# A helical minibinder against the copper chaperone PCu(A)C

PCu(A)C is a periplasmic copper chaperone of bacteria. The target here came from Shewanellaceae, and its sequence may represent a single domain. The binding site spread over several β-strands and their adjoining loops, a surface rich in methionine and proline with charged side chains among them.

Target sequence: MRMISTIFVALVSVFSSSTFATDVKIDDAWIRAMPPTSRVVPIYLTMENTGSKTVSLTAISSPRGYVEIHQTLMKDGMMRMQQVDKVDISAGGKSKLEPAGFHGMLMNFTDGVPAKGESVPLTLTLSNGDKVSITATVKMSADTEDHSHHH

Starting binder sequence: EELTEEEKEEERNIAIAQKKVKKKLKKKGADELKIDTAFMLLNYIKRKGGMPNKEKQIKAEKEVIKIIMEYRKNQ

Co-folded model of the target and the binder:
Amino acid sequence: MRMISTIFVALVSVFSSSTFATDVKIDDAWIRAMPPTSRVVPIYLTMENTGSKTVSLTAISSPRGYVEIHQTLMKDGMMRMQQVDKVDISAGGKSKLEPAGFHGMLMNFTDGVPAKGESVPLTLTLSNGDKVSITATVKMSADTEDHSHHH
Amino acid sequence: EELTEEEKEEERNIAIAQKKVKKKLKKKGADELKIDTAFMLLNYIKRKGGMPNKEKQIKAEKEVIKIIMEYRKNQ
Repeated sequence: MRMISTIFVALVSVFSSSTFATDVKIDDAWIRAMPPTSRVVPIYLTMENTGSKTVSLTAISSPRGYVEIHQTLMKDGMMRMQQVDKVDISAGGKSKLEPAGFHGMLMNFTDGVPAKGESVPLTLTLSNGDKVSITATVKMSADTEDHSHHH
Repeated sequence: EELTEEEKEEERNIAIAQKKVKKKLKKKGADELKIDTAFMLLNYIKRKGGMPNKEKQIKAEKEVIKIIMEYRKNQ
């Protein structure tokens, strides 16, 4: 009497529904350092949407002043800047506030022009109602014509 | 959409200012970040009505160049 049992284990891969997370990560947040006589400073940052739905940046706020979001456009061979209501961040994608692109404009300073090396609090408001709190570092160009010295 | 004659002049004035400021800053060794910042400042001045004619355009050019160049010295 022979007992040959071939047991085929059917592996049922039940893929649980993925829990969707509409997370926006902020990288490289910085402010261009400007002289104390400036009335405006630009805000730059990178936004990564790790979620499954497109969201938009709709506002930036700071205790250091008032922020608008602007887009640089090339129109009729000229660089124009216009205020925009939002910056879209595609699902699984990245969007940037960068030189010659979208940028924040910080103005109406509550404590003077942010100085090189400061950390400036920013709150980003997203179209899904989320708020992201970050800091932006105030940086300047590495141009060193007056490099030999401190003050 | 059709621009008024005043709007056409403002567009010409900022276009000229951008060219002249870019040229002068490049000659002084400014990088692209400084030039982009200078363009932001020029657009801000224009938004506040600061370039309605050639005299104001030249004033804006000088102000922006001074701000960008003086920053190097005010560290």

All structures and outcomes described here came from model predictions, and none from experiment.

The 75-residue binder met the target with three helices. Helix 1 touched target Met78 and Met79, while helix 3 lay against the loop around target Pro35. Helix 2 made most of the contacts, running from target Arg32 and Pro99 across to Met81 and Glu68. Each trial applied one or two swaps to the incumbent, the best design up to that point, and was judged against it.

## The inner faces of helices 2 and 3

Trial 1, T37L/F39L, was predicted to be severely damaging. In the starting design, binder Thr37 rested against target Arg32 and Met34, and binder Phe39 against target Met79. The variant could not be placed reliably on the target, so its contacts were unknown. Removing a hydroxyl beside an arginine or an aromatic ring beside a methionine could each have been costly, but the trial did not separate the two.

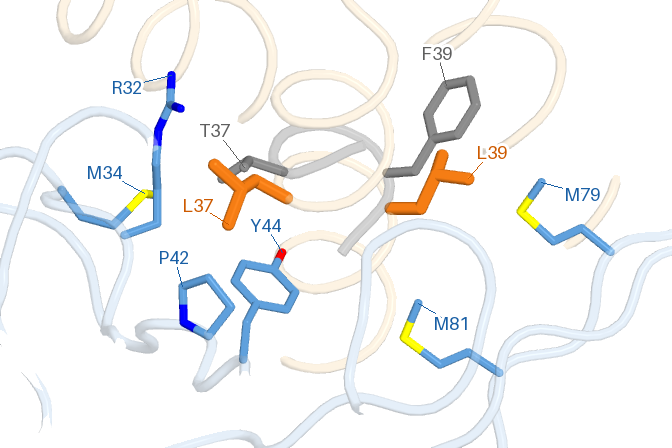
T37L/F39L near target Arg32, Met34 and Met79, with old side chains in gray, new ones in orange and target residues in blue. These views use one predicted model apiece and draw its polar contacts as dashes; the text counts only contacts that most of the models share.

In trial 2, Y71L greatly reduced predicted binding. The ring of binder Tyr71, on helix 3, had lain against target Ala33, Met34, Pro35 and Met140. With leucine there, no dependable binding pose emerged. The starting design may have relied on that broad contact to hold its position, and it remained the incumbent.

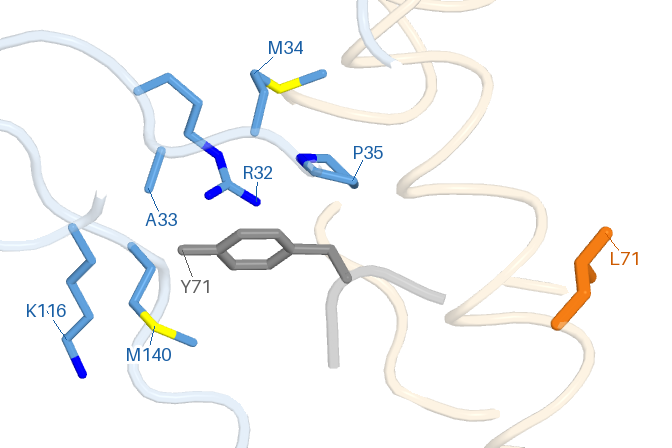
Y71L, laid onto the earlier design's pose, with target Ala33, Met34, Pro35 and Met140.

## Helix 2 and the strand carrying target Arg32

With K34D, in trial 3, predicted affinity was much higher. Binder Lys34 had held a positive charge close to target Arg32, whereas aspartate formed a salt bridge with it. Turning a repulsion into an attraction probably explained much of the gain. Elsewhere, binder Glu11 gained a salt bridge to target Arg80, and binder Leu33 a backbone hydrogen bond to target Arg32. This variant became the incumbent.

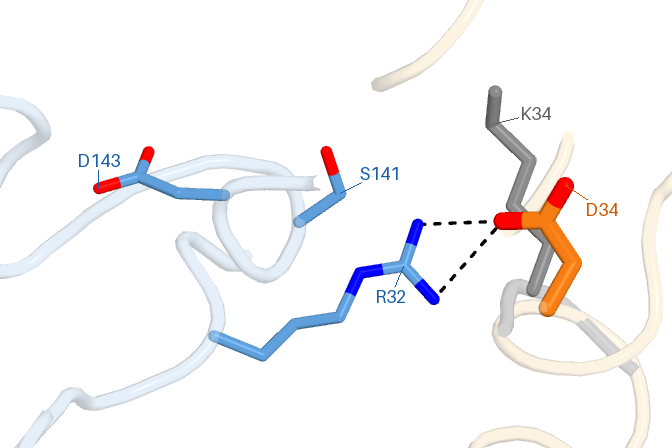
K34D with target Arg32, Ser141 and Asp143.

Trial 4 combined L33E/N43E and was predicted to destabilize the complex. Binder Leu33 had nestled among target Trp30, Arg32, Tyr44, Pro99 and Ser141. Glutamate kept only the Pro99 contact and the backbone hydrogen bond to Arg32. At binder position 43, both side chains lay against target Met81. Lost packing at position 33 was the more visible explanation, although the second swap could also have contributed. Neither was kept.

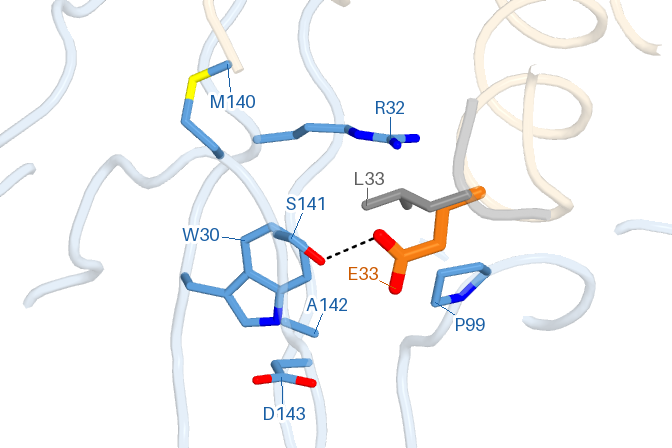
L33E among target Trp30, Arg32, Pro99 and Ser141.

Predicted binding improved in trial 5 with T37D. Binder Thr37 had been hydrogen-bonded to target Arg32 and in contact with target Met34. Aspartate touched both and gave the arginine a second salt bridge. A guanidinium group can engage more than one carboxylate, and the added attraction apparently outweighed two losses at binder Leu33: its contact with target Trp30 and its backbone hydrogen bond to Arg32. The swap was carried forward.

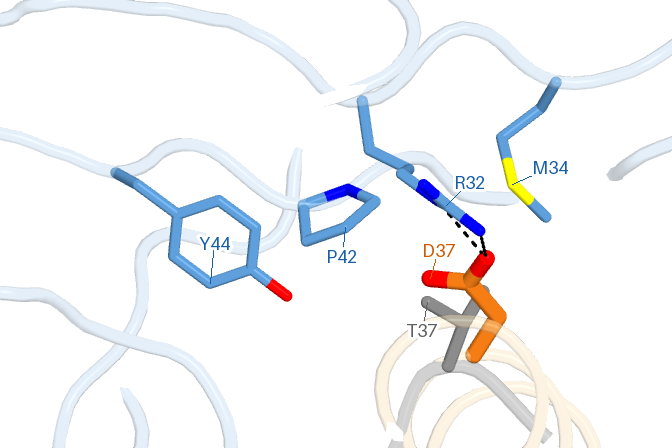
T37D with target Arg32, Met34, Pro42 and Tyr44.

## The target's Met79 strand and Pro35 loop

Q18R, in trial 6, left predicted binding essentially unchanged. Glutamine and arginine at this helix 1 position both leaned on target Met79 and hydrogen-bonded to its backbone, so the longer side chain seemed to do the same job. Binder Arg47 picked up a contact with target His70, while binder Ala15 and Met40 lost theirs with target Met78 and Met81, respectively. The incumbent kept its glutamine.

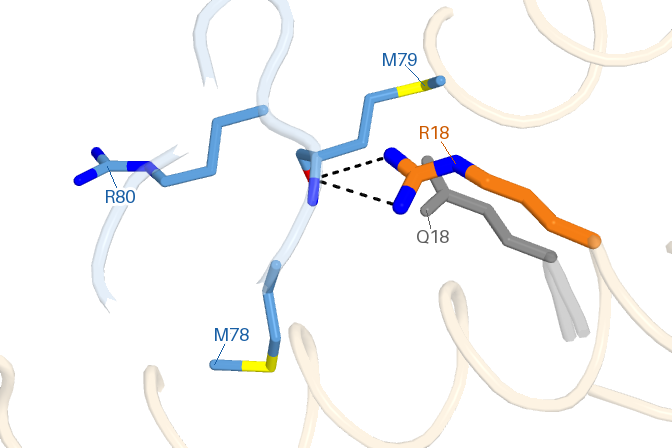
Q18R alongside target Met78, Met79 and Arg80.

Trial 7, D36L/Y71A, was predicted to be advantageous. Binder Asp36 had touched only target Pro99, but leucine reached Met79, Pro99 and Ala100, a nonpolar patch that plausibly suited a hydrocarbon better than a carboxylate. Binder Ala71 retained just the contact with target Pro35, giving up the tyrosine's packing against Ala33, Met34 and Met140 and its hydrogen bond to the Ala33 backbone. Nearby, binder Ile67 gained a contact with target Ser38, and binder Glu70 with Pro35.

Both swaps entered the incumbent, and neither could be credited alone. Given the result of Y71L, it was notable that the tyrosine could go at all. Perhaps a better-anchored helix 2 had made the binder less dependent on it.

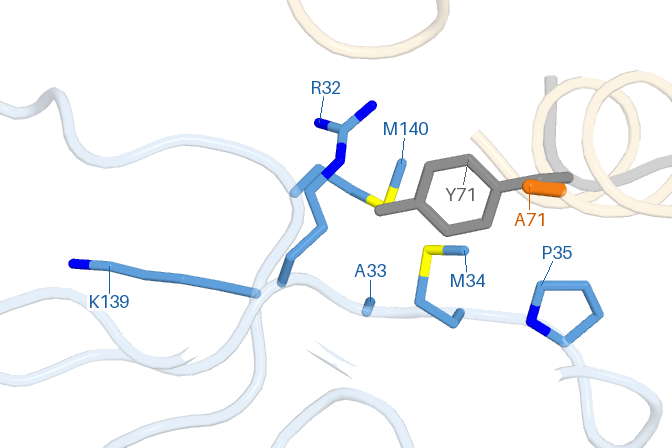
Y71A facing target Ala33, Met34, Pro35 and Met140.

In trial 8, E70W gave a far lower predicted affinity and was not retained. Binder Glu70 had rested on target Pro35, and tryptophan covered both Pro35 and Pro36. Binder Leu41 also gained a contact with target Met34, while binder Ile67 lost target Ser38. These modest changes did not explain so large a penalty.

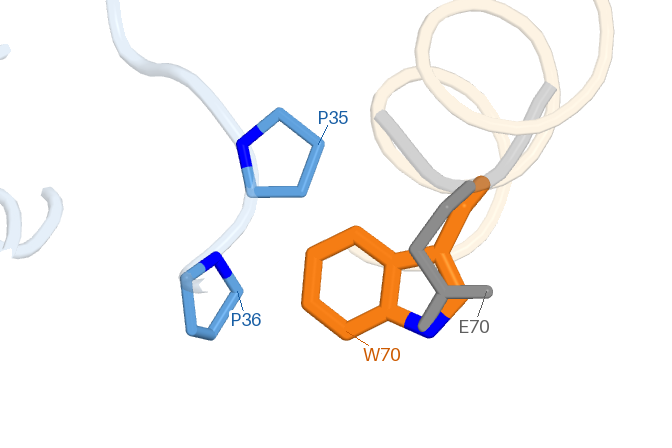
E70W beside target Pro35 and Pro36.

Trial 9, E70M, was predicted to be tolerated, without displacing the incumbent. Methionine touched target Pro35 as glutamate had. The contact between binder Ile67 and target Ser38 disappeared again, this time at no evident cost, which argued against it as the cause of the previous result. The bulk of tryptophan was a likelier culprit than the loss of charge.

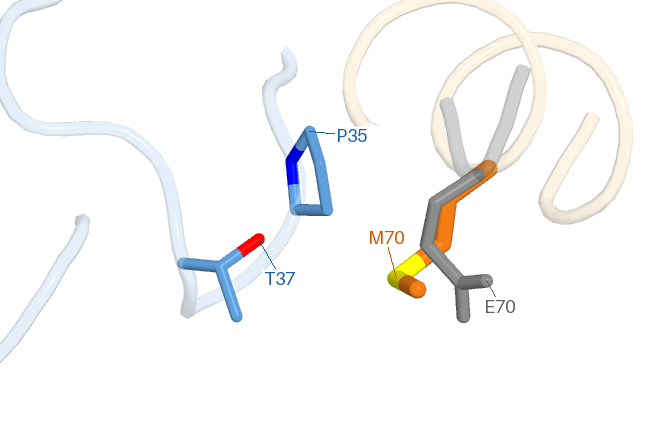
E70M beside target Pro35 and Thr37.

Predicted affinity stayed about level with A15I in trial 10. Alanine and isoleucine on helix 1 both touched only target Met78, so the extra carbons found no new partner. A new hydrogen bond from binder Asn43 to the backbone of target Met79 brought no clear benefit, and Ala15 stayed.

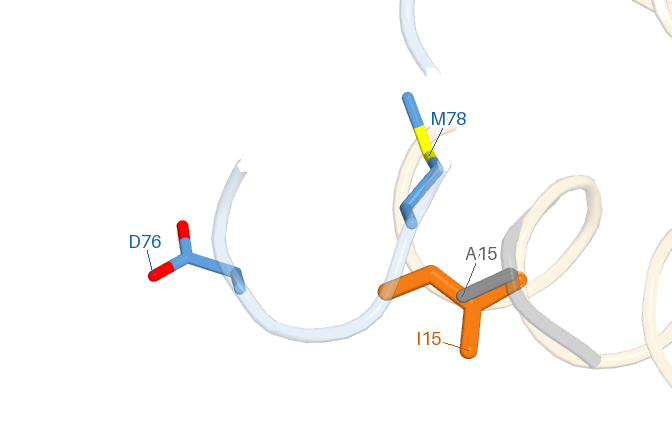
A15I with target Asp76 and Met78.

## The surface between target Arg32, Pro35 and Met140

L33A, in trial 11, reduced predicted binding. Binder Leu33 had spanned target Arg32, Pro99 and Ser141, whereas alanine only grazed Arg32. A methyl group was probably too short to fill that space, and a new contact between binder Arg47 and target His70 did not make up the difference. The incumbent stood.

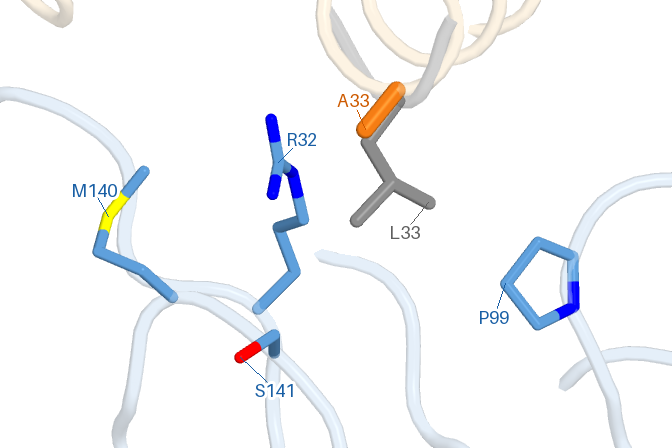
L33A near target Arg32, Pro99 and Ser141.

Trial 12 introduced A71M, with little change in predicted binding. Binder Ala71 touched only target Pro35, and methionine extended to Met34 and Met140 as well. This restored much of the former tyrosine's packing, yet the complex seemed not to need it, and alanine was retained.

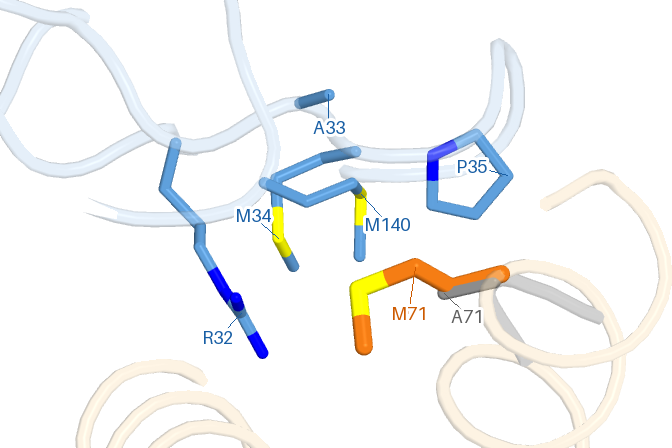
A71M with target Met34, Pro35 and Met140.

In trial 13, A71K was predicted to be tolerated but offered no advantage over the incumbent. Lysine likewise added target Met34 and Met140 to the Pro35 contact, while bringing a positive charge near target Arg32. Packing and repulsion may have offset each other, or both may have mattered little at this position.

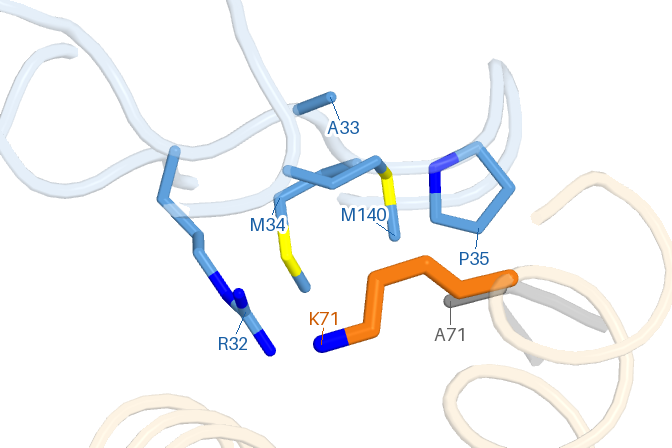
A71K with target Arg32, Met34, Pro35 and Met140.

D34E, in trial 14, left predicted affinity about the same. Binder Asp34 had formed a salt bridge with target Arg32, but the longer glutamate made only marginal contact. This suggested that the gain from K34D owed more to removing the lysine, or to placing negative charge in the vicinity, than to one precise ion pair. Asp34 remained in the incumbent.

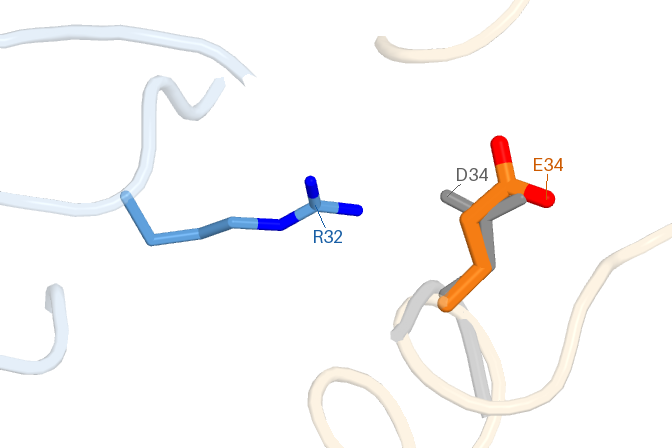
D34E with target Arg32.

Trial 15, A71W, was predicted neither to stabilize nor to destabilize the complex appreciably. Where alanine met only target Pro35, tryptophan reproduced the tyrosine's contacts with Ala33, Met34, Pro35 and Met140, including the hydrogen bond to the Ala33 backbone. Binder Leu41 also reached target Met34. However, binder Glu63 lost its salt bridge to target Arg39, and binder Ile67 and Glu70 parted from target Ser38 and Pro35, respectively. Helix 3 appeared to trade one set of contacts for another, and the swap was not adopted.

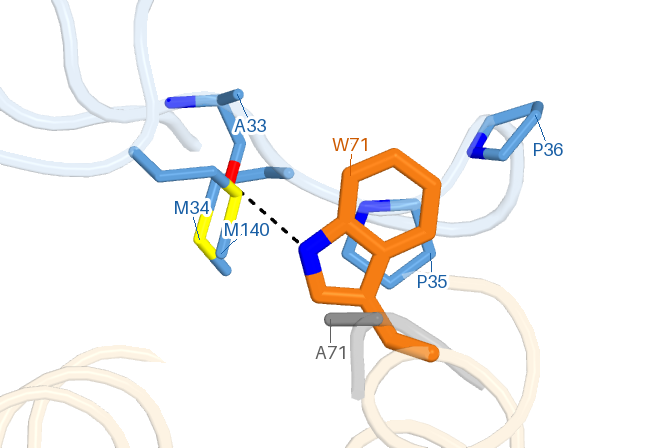
A71W facing target Ala33, Met34, Pro35 and Met140.

On its own in trial 16, L33E was predicted to be damaging. Glutamate stayed against target Arg32 and formed a salt bridge with it, but gave up the leucine's contacts with target Pro99 and Ser141. Binder Met40 also lost target Met105. With two binder aspartates already serving the arginine, a third carboxylate was probably worth less than the nonpolar packing it replaced. Leucine was kept.

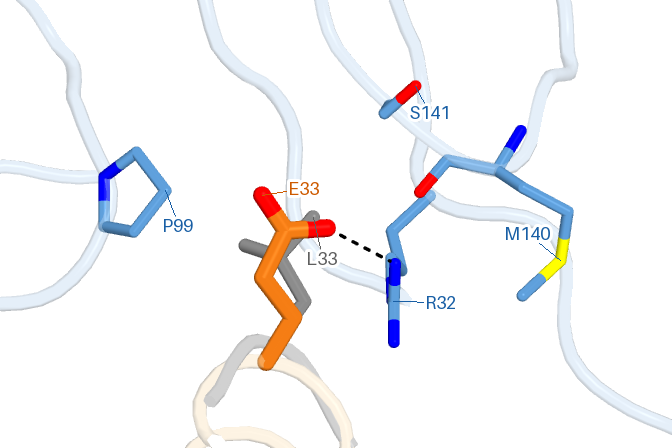
L33E near target Arg32, Pro99, Met140 and Ser141.

Predicted binding was effectively unchanged by I67W in trial 17. Binder Ile67 lay along target Pro35, Thr37 and Ser38. Tryptophan exchanged the Thr37 contact for one with target Met34 and added a hydrogen bond to Ser38. The loop seemed to accommodate either side chain, and the incumbent was unaltered.

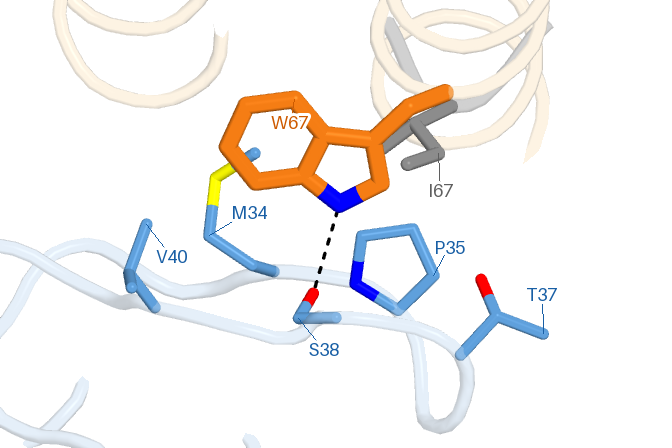
I67W along target Met34, Pro35, Thr37 and Ser38.

Trial 18, L33R, was predicted to destabilize the complex strongly. The new arginine touched target Arg32 and hydrogen-bonded to the backbone of target Met140, but lost the leucine's contacts with target Pro99 and Ser141. Alanine and glutamate had forfeited that packing at a smaller cost, so repulsion between the two arginines was the likely additional burden.

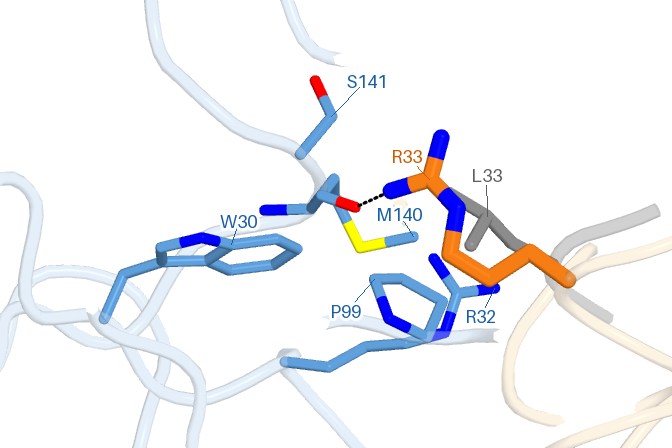
L33R among target Arg32, Pro99, Met140 and Ser141.

## The interface as a whole

The best design was the incumbent from trial 7, carrying K34D/D36L/T37D/Y71A. Its predicted binding was greatly improved over the start, and its interface was modelled with confidence.

Final binder sequence: EELTEEEKEEERNIAIAQKKVKKKLKKKGADELDILDAFMLLNYIKRKGGMPNKEKQIKAEKEVIKIIMEARKNQ

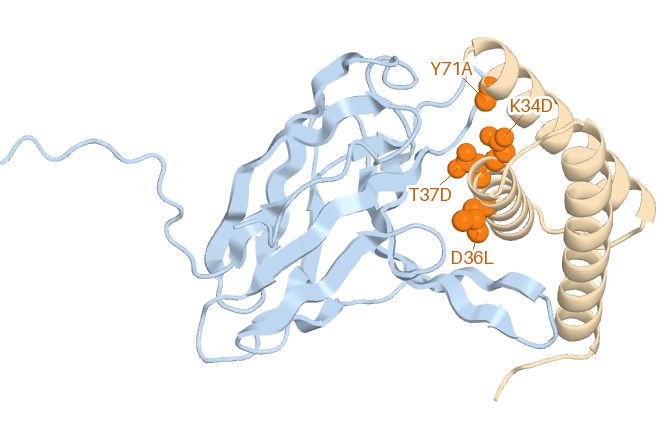
The final complex, with the target in pale blue, the binder in pale orange and the side chains that differ from the start as orange spheres.

The predictions favored a binder whose helix 2 met target Arg32 with negative charge and nonpolar packing side by side. That meant aspartate at binder position 37, either acidic residue at 34, and leucine at 33 to reach target Pro99 and Ser141. Leucine at binder position 36 appeared to suit the patch of target Met79, Pro99 and Ala100, though it was tested only in a pair. Binder Phe39, Met40, Asn43, Tyr44 and Arg47 completed this face, but none was varied alone.

On the flanking helices, larger side chains at binder positions 15, 18, 67 and 71 brought no predicted gain. Position 71 was sensitive in the starting design, yet accepted small, large and charged residues once helix 2 had changed. The predictions chiefly disfavored positive charge at binder positions 33 and 34, alanine or glutamate in place of Leu33, tryptophan at 70, and the paired leucines at 37 and 39.